# Design review: a nanobody against a four-helix bundle copper-binding protein

The nanobody covered a highly charged, mostly helical surface on its target, a four-helix bundle copper-binding protein from Acetobacteraceae. Arginines lay among glutamates and aspartates there, bordered by a C-terminal loop.

Target sequence: MSGEVQRRIRTCLECHRACLRAAVADLGRRDLEAAAPLARAILDCSQTCLIAADFITRMPSLSAELCAACAAACEACAEHCRRIAGDLPGMQECAEDCRRCADICRGTVPTGRSGGAVS

Starting nanobody: QVQLAETGGGLVQPGGARTLSCAASESIFRRAYQGWYRQAPGKPRELVAEISKYDSTIYGDSLKGRFTISRDNAANTVNLQMNNLAPEDTALYYCNADVYEDGRSKDYWGQGTQVTVSS

All structures and outcomes here were computed, and no binding measurement backs them. Residues are numbered sequentially along each chain, without an antibody numbering scheme, and every substitution was in the binder.

## Candidate 1

E50->Y + Y59->F underperformed the starting design in silico by a wide margin. Binder E50 had formed salt bridges with target R7 and R10, while Y59 only grazed target Q6. No reliable pose emerged. Losing the negative charge was the likelier cause, though neither substitution was tested alone.

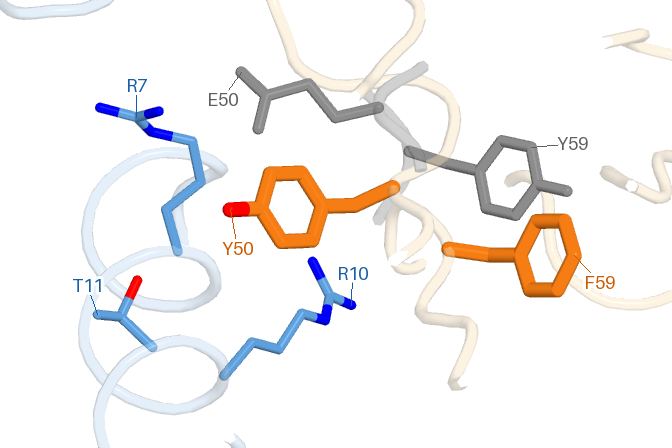
E50->Y + Y59->F near target R7, R10 and T11, with old side chains gray, new ones orange and target residues blue. In every panel, a dashed line is a polar contact in that particular model; the text follows the consensus of the predictions, so the two can differ.

## Candidate 2

Y33->F + I58->S also fell far below the start. Binder Y33 had rested against target R10, E14 and R100 and hydrogen-bonded to E14, while I58 covered target Q6, R7 and R10. The variant could not be placed confidently, perhaps because it lacked both the tyrosine hydroxyl and the isoleucine's bulk.

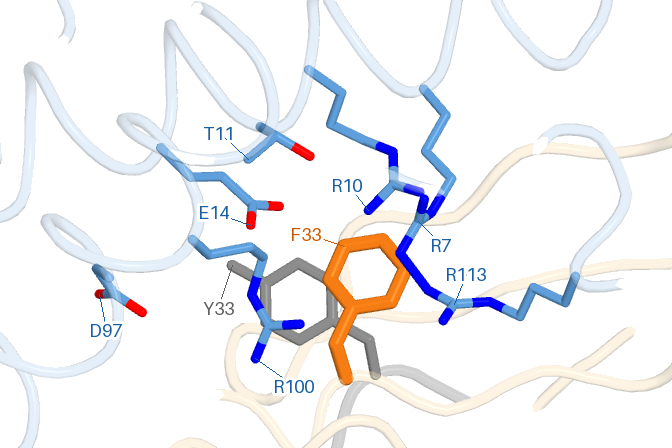
Y33->F among target R10, E14 and R100.

## Candidate 3

With E50->Y + Y100->M, the design underperformed heavily. It again gave up the acid facing target R7 and R10. It also lost binder Y100, which had lain across target E96, R99 and R100 and hydrogen-bonded to D103. The new contacts remained uncertain.

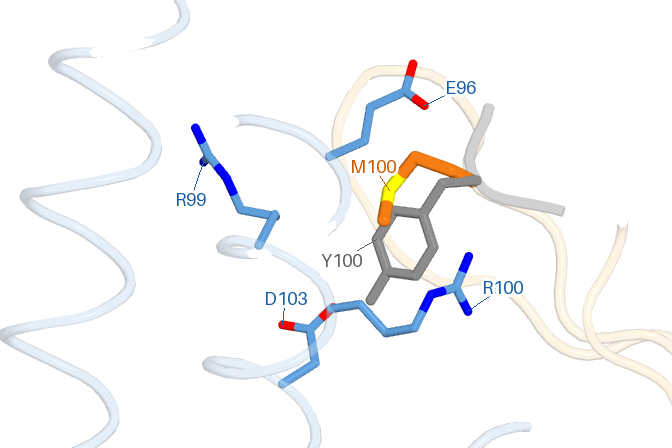
Y100->M beside target E96, R99, R100 and D103.

## Candidate 4

Y54->G + Y59->M fared far worse than the start, yielding no dependable pose. Binder Y54 had packed against target E14, R21 and D97 and hydrogen-bonded to E93 and D97. Glycine has no side chain to do either job, which probably mattered more than replacing the peripheral Y59.

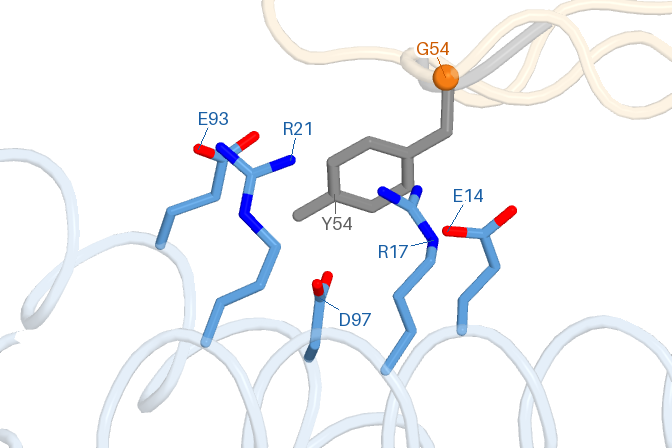
Y54->G near target E14, R21, E93 and D97.

## Candidate 5

A large drop followed Y33->R + I51->V, and the binding geometry was unresolved. Binder I51 had merely brushed target R10. Arginine at position 33 would put positive charge where the tyrosine had met target R10 and R100, making repulsion a plausible contributor.

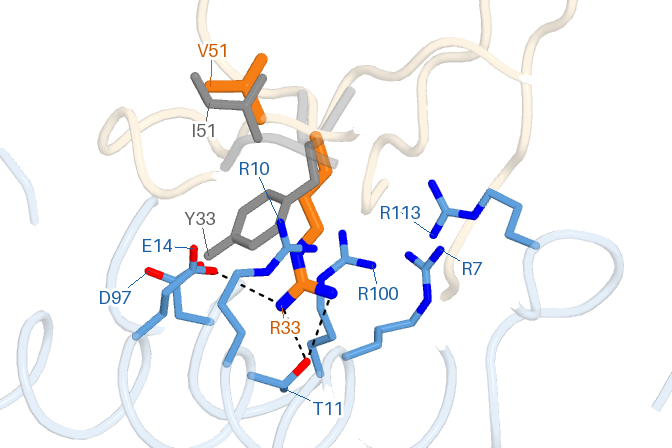
Y33->R + I51->V near target R10, E14 and R100.

## Candidate 6

Y33->R + Y100->S underperformed severely as well. The pair removed two binder rings that had flanked target R100, along with the hydroxyls bonded to target E14 and D103. No trustworthy pose showed what the replacements did.

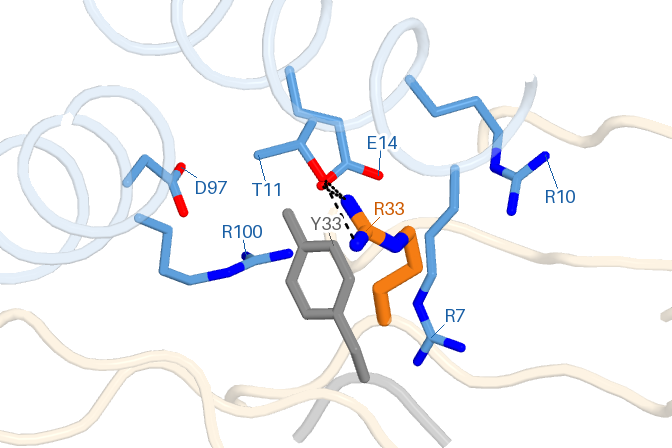
Y33->R with target R10, E14, D97 and R100.

## Candidate 7

Y33->E + Y54->K finished far behind the start. Binder E33 made a salt bridge with target R10 but sat near the like-charged E14. Similarly, binder K54 paired with target E93 and D97 but approached R21, and binder K53 lost its own bridges to those acids. On this mixed surface, each added charge apparently brought a conflict that neutral tyrosine had avoided.

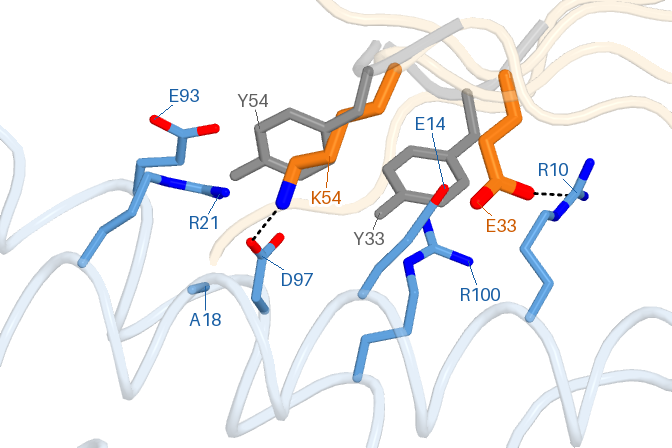
Y33->E + Y54->K among target R10, E14, R21, E93 and D97.

## Candidate 8

K53->R + I58->W greatly underperformed the start and gave no convincing pose. Binder K53 had bridged target E93 and D97, and I58 had fitted against target Q6, R7 and R10. Since charge was preserved, the larger side chains may have crowded the interface.

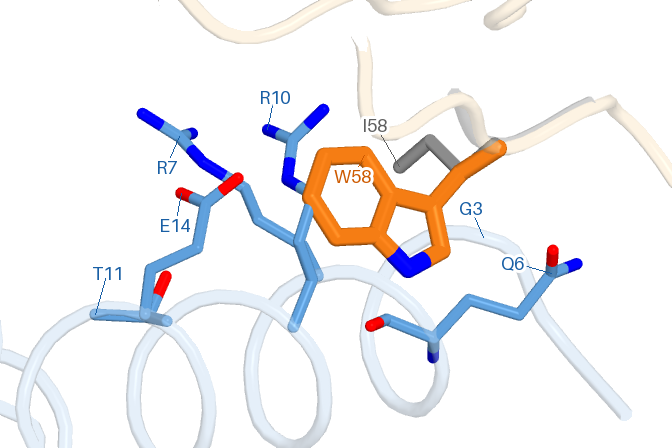
I58->W, laid onto the earlier design's pose, near target Q6, R7 and R10.

## Candidate 9

I28->V + S56->T outperformed the start in silico and became the running best. Binder T56 kept serine's packing and backbone hydrogen bond with target R10 and added a hydrogen bond to E14. Binder D107 gained packing against target P110 and R113. Position 28 made no lasting contact either way, so threonine was the more visible contributor, though its effect was not isolated.

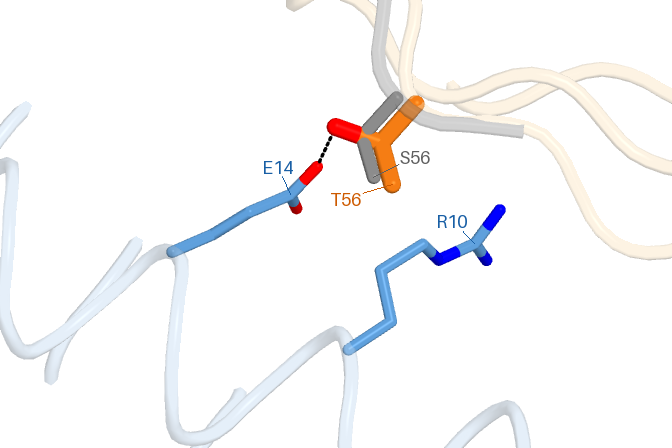
S56->T beside target R10 and E14.

## Candidate 10

S52->M + G103->R fell far short of the new running best, without a credible pose. The small binder S52 had nestled against target R10 and hydrogen-bonded to E14, a role for which methionine is probably too long and nonpolar. Binder G103 had scarcely reached target D103.

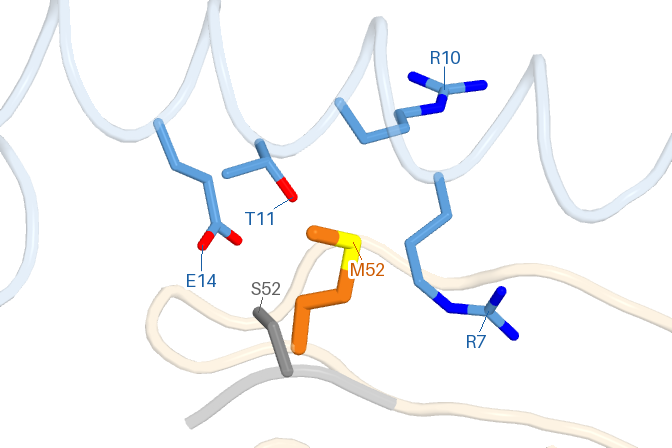
S52->M near target R7, R10, T11 and E14.

## Candidate 11

V99->L + S105->R outperformed the running best, and both substitutions were carried forward. Binder position 105 traded a hydrogen bond to target R100 and packing against P110 for packing against V109. Binder L99, like the valine, only skimmed target R100. Elsewhere, binder Y100 gained packing against target D103, while several loop contacts shifted or disappeared. This mixed exchange did not clearly explain the gain.

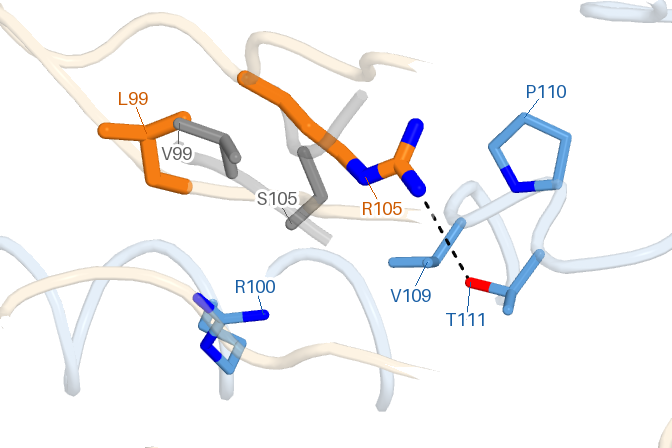
V99->L + S105->R near target R100, V109, P110 and T111.

## Candidate 12

T57->A + Y100->F improved on the running best and replaced it. Binder F100 still lay across target E96, R99 and R100 but no longer engaged D103, suggesting that the hydroxyl was dispensable. Position 57 stayed marginal to target R10. Binder D61 gained contacts with target S2 and G3, although T56 lost its bond to target E14 and R105 neared the like-charged target R100. Either substitution could have supplied the benefit.

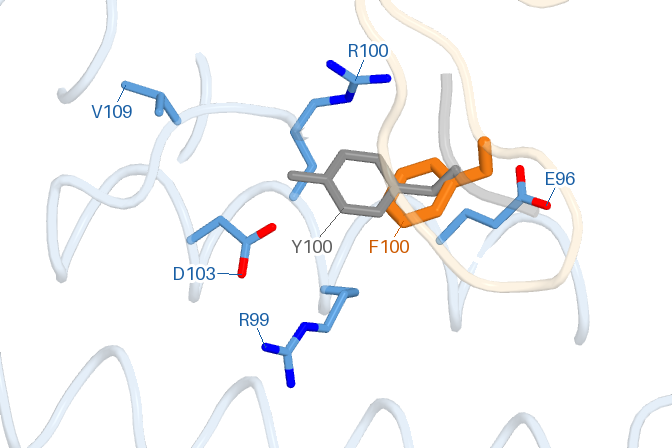
Y100->F beside target E96, R99, R100 and D103.

## Candidate 13

I51->G + K106->L underperformed the running best. Binder G51 gained a backbone hydrogen bond to target R10, but neighboring S52 lost its packing there. Binder L106 gave up lysine's faint contact with target P110 and T111. Glycine may have loosened CDR2, although the contacts could not establish that.

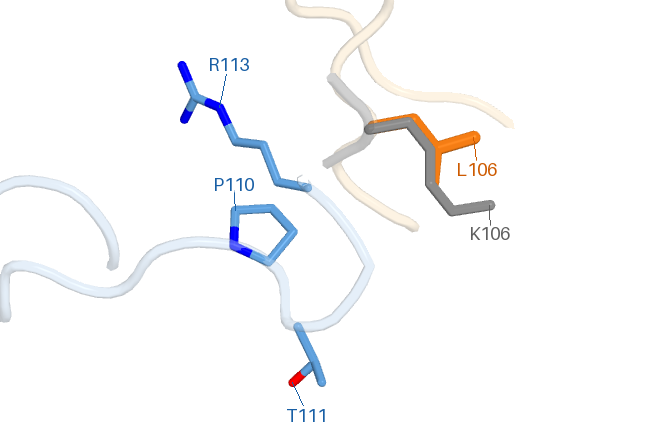
K106->L near target P110, T111 and R113.

## Candidate 14

The design lost ground with L99->M + F100->Q. Binder Q100 kept contact with target E96, R99 and R100 and restored the hydrogen bond to D103, while M99 remained peripheral. Binder Y33 lost packing against target E14. The regained bond may have been worth less than a flat aromatic face against the arginines.

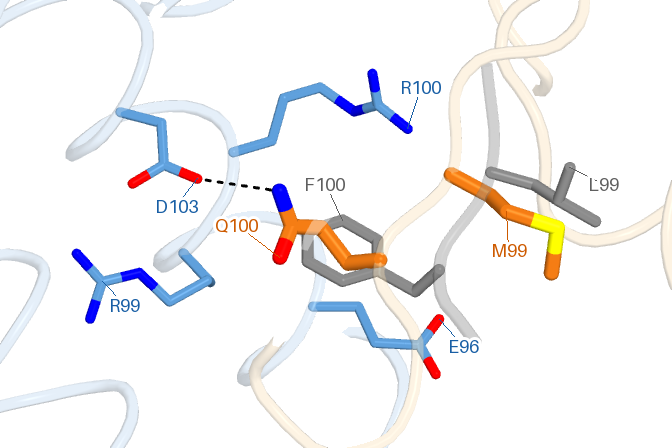
L99->M + F100->Q beside target E96, R99, R100 and D103.

## Candidate 15

Y33->F + K53->N underperformed in silico. Binder F33 retained packing against target R10 and R100 but lost E14, and N53 abandoned the salt bridges to target E93 and D97. Binder Y54 also lost its bond to target E93. Poorer engagement of these acids probably explained the decline.

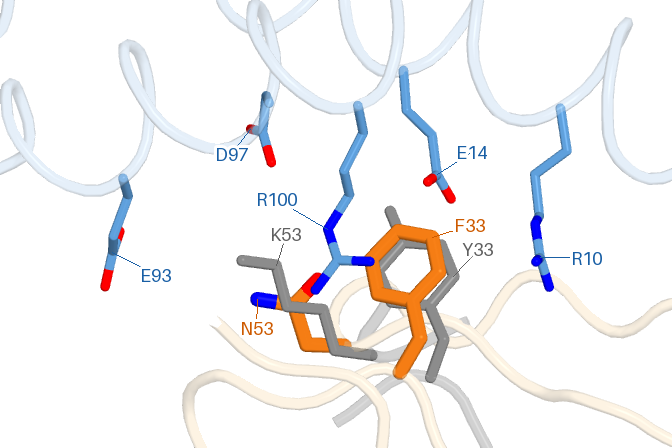
Y33->F + K53->N among target R10, E14, E93, D97 and R100.

## Candidate 16

Y33->N + S52->P trailed the running best by a long way, and its placement was uncertain. Both original binder residues had packed against target R10 and hydrogen-bonded to E14. Asparagine lacks tyrosine's reach, while proline has no hydroxyl and could have distorted the backbone.

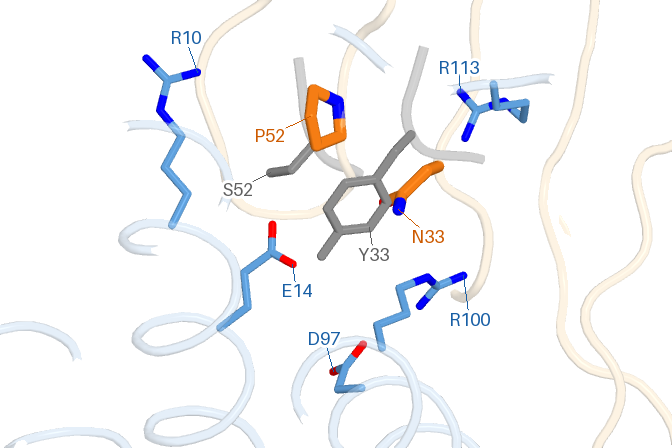
Y33->N + S52->P near target R10, E14 and R100.

## Candidate 17

S52->N + E101->G underperformed sharply. Binder N52 still touched target R10 but lost the hydrogen bond to E14, and binder Y54 and R105 shed contacts too. Position 101 had no steady partner before or after. The result suggested a need for serine's small hydroxyl group, though glycine might also have unsettled CDR3.

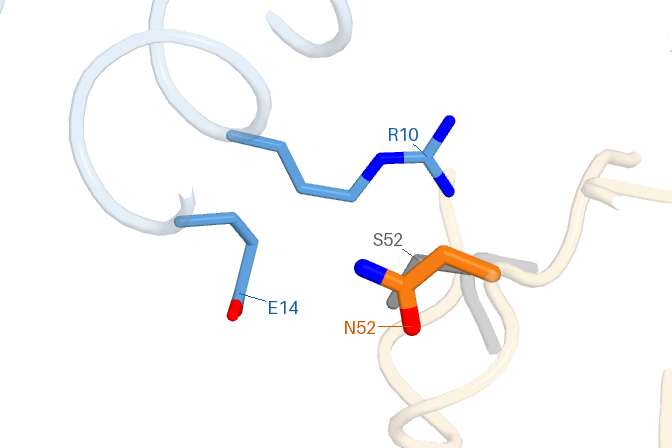
S52->N beside target R10 and E14.

## Candidate 18

I58->V + F100->Q came out below the running best. The shorter binder V58 kept target Q6 and R10 but no longer reached R7. Binder Q100 again bonded to target D103, and Y33 again lost packing against target E14. Reduced nonpolar coverage at either substituted position was a plausible cause.

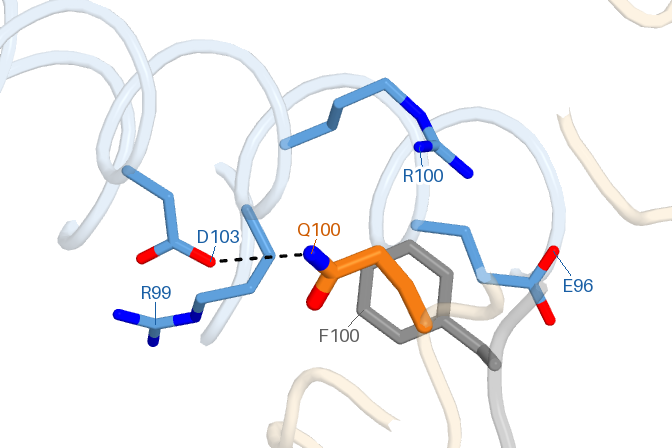
F100->Q beside target E96, R99, R100 and D103.

## The best design

Candidate 12 was the overall best, carrying I28->V + S56->T + T57->A + V99->L + Y100->F + S105->R. It far outperformed the start in silico, with a confidently predicted interface.

Final sequence: QVQLAETGGGLVQPGGARTLSCAASESVFRRAYQGWYRQAPGKPRELVAEISKYDTAIYGDSLKGRFTISRDNAANTVNLQMNNLAPEDTALYYCNADLFEDGRRKDYWGQGTQVTVSS

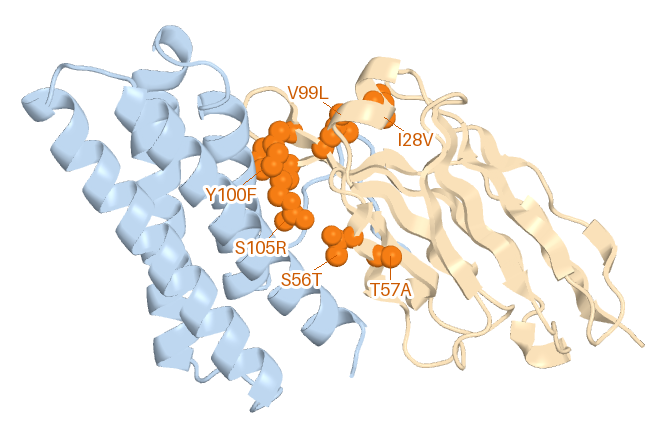
The final complex, with the target pale blue, the binder pale orange and side chains that differ from the start as orange spheres.

## What this target wants from a binder

The predictions favored a CDR1 and CDR2 core built around target R10 and E14. Binder Y33 and S52 packed against the arginine while offering hydroxyls to the glutamate, and T56 and I58 added compact packing. Binder Y54 hydrogen-bonded to target R21, E93 and D97.

Charges were favored where they had matching partners: binder E50 with target R7 and R10, binder K53 with target E93 and D97, and binder D98 with target R100. In CDR3, the preferred design had an aromatic ring at position 100 and an arginine at 105, which in the final model bridged to target D103 and reached the C-terminal loop.

Because substitutions came in pairs, these individual preferences remain inferences. The predictions argued against removing the charges at binder positions 50 and 53, adding charge at 33 or 54, replacing the serine at 52, resizing the isoleucine at 58, or giving up the ring at 100.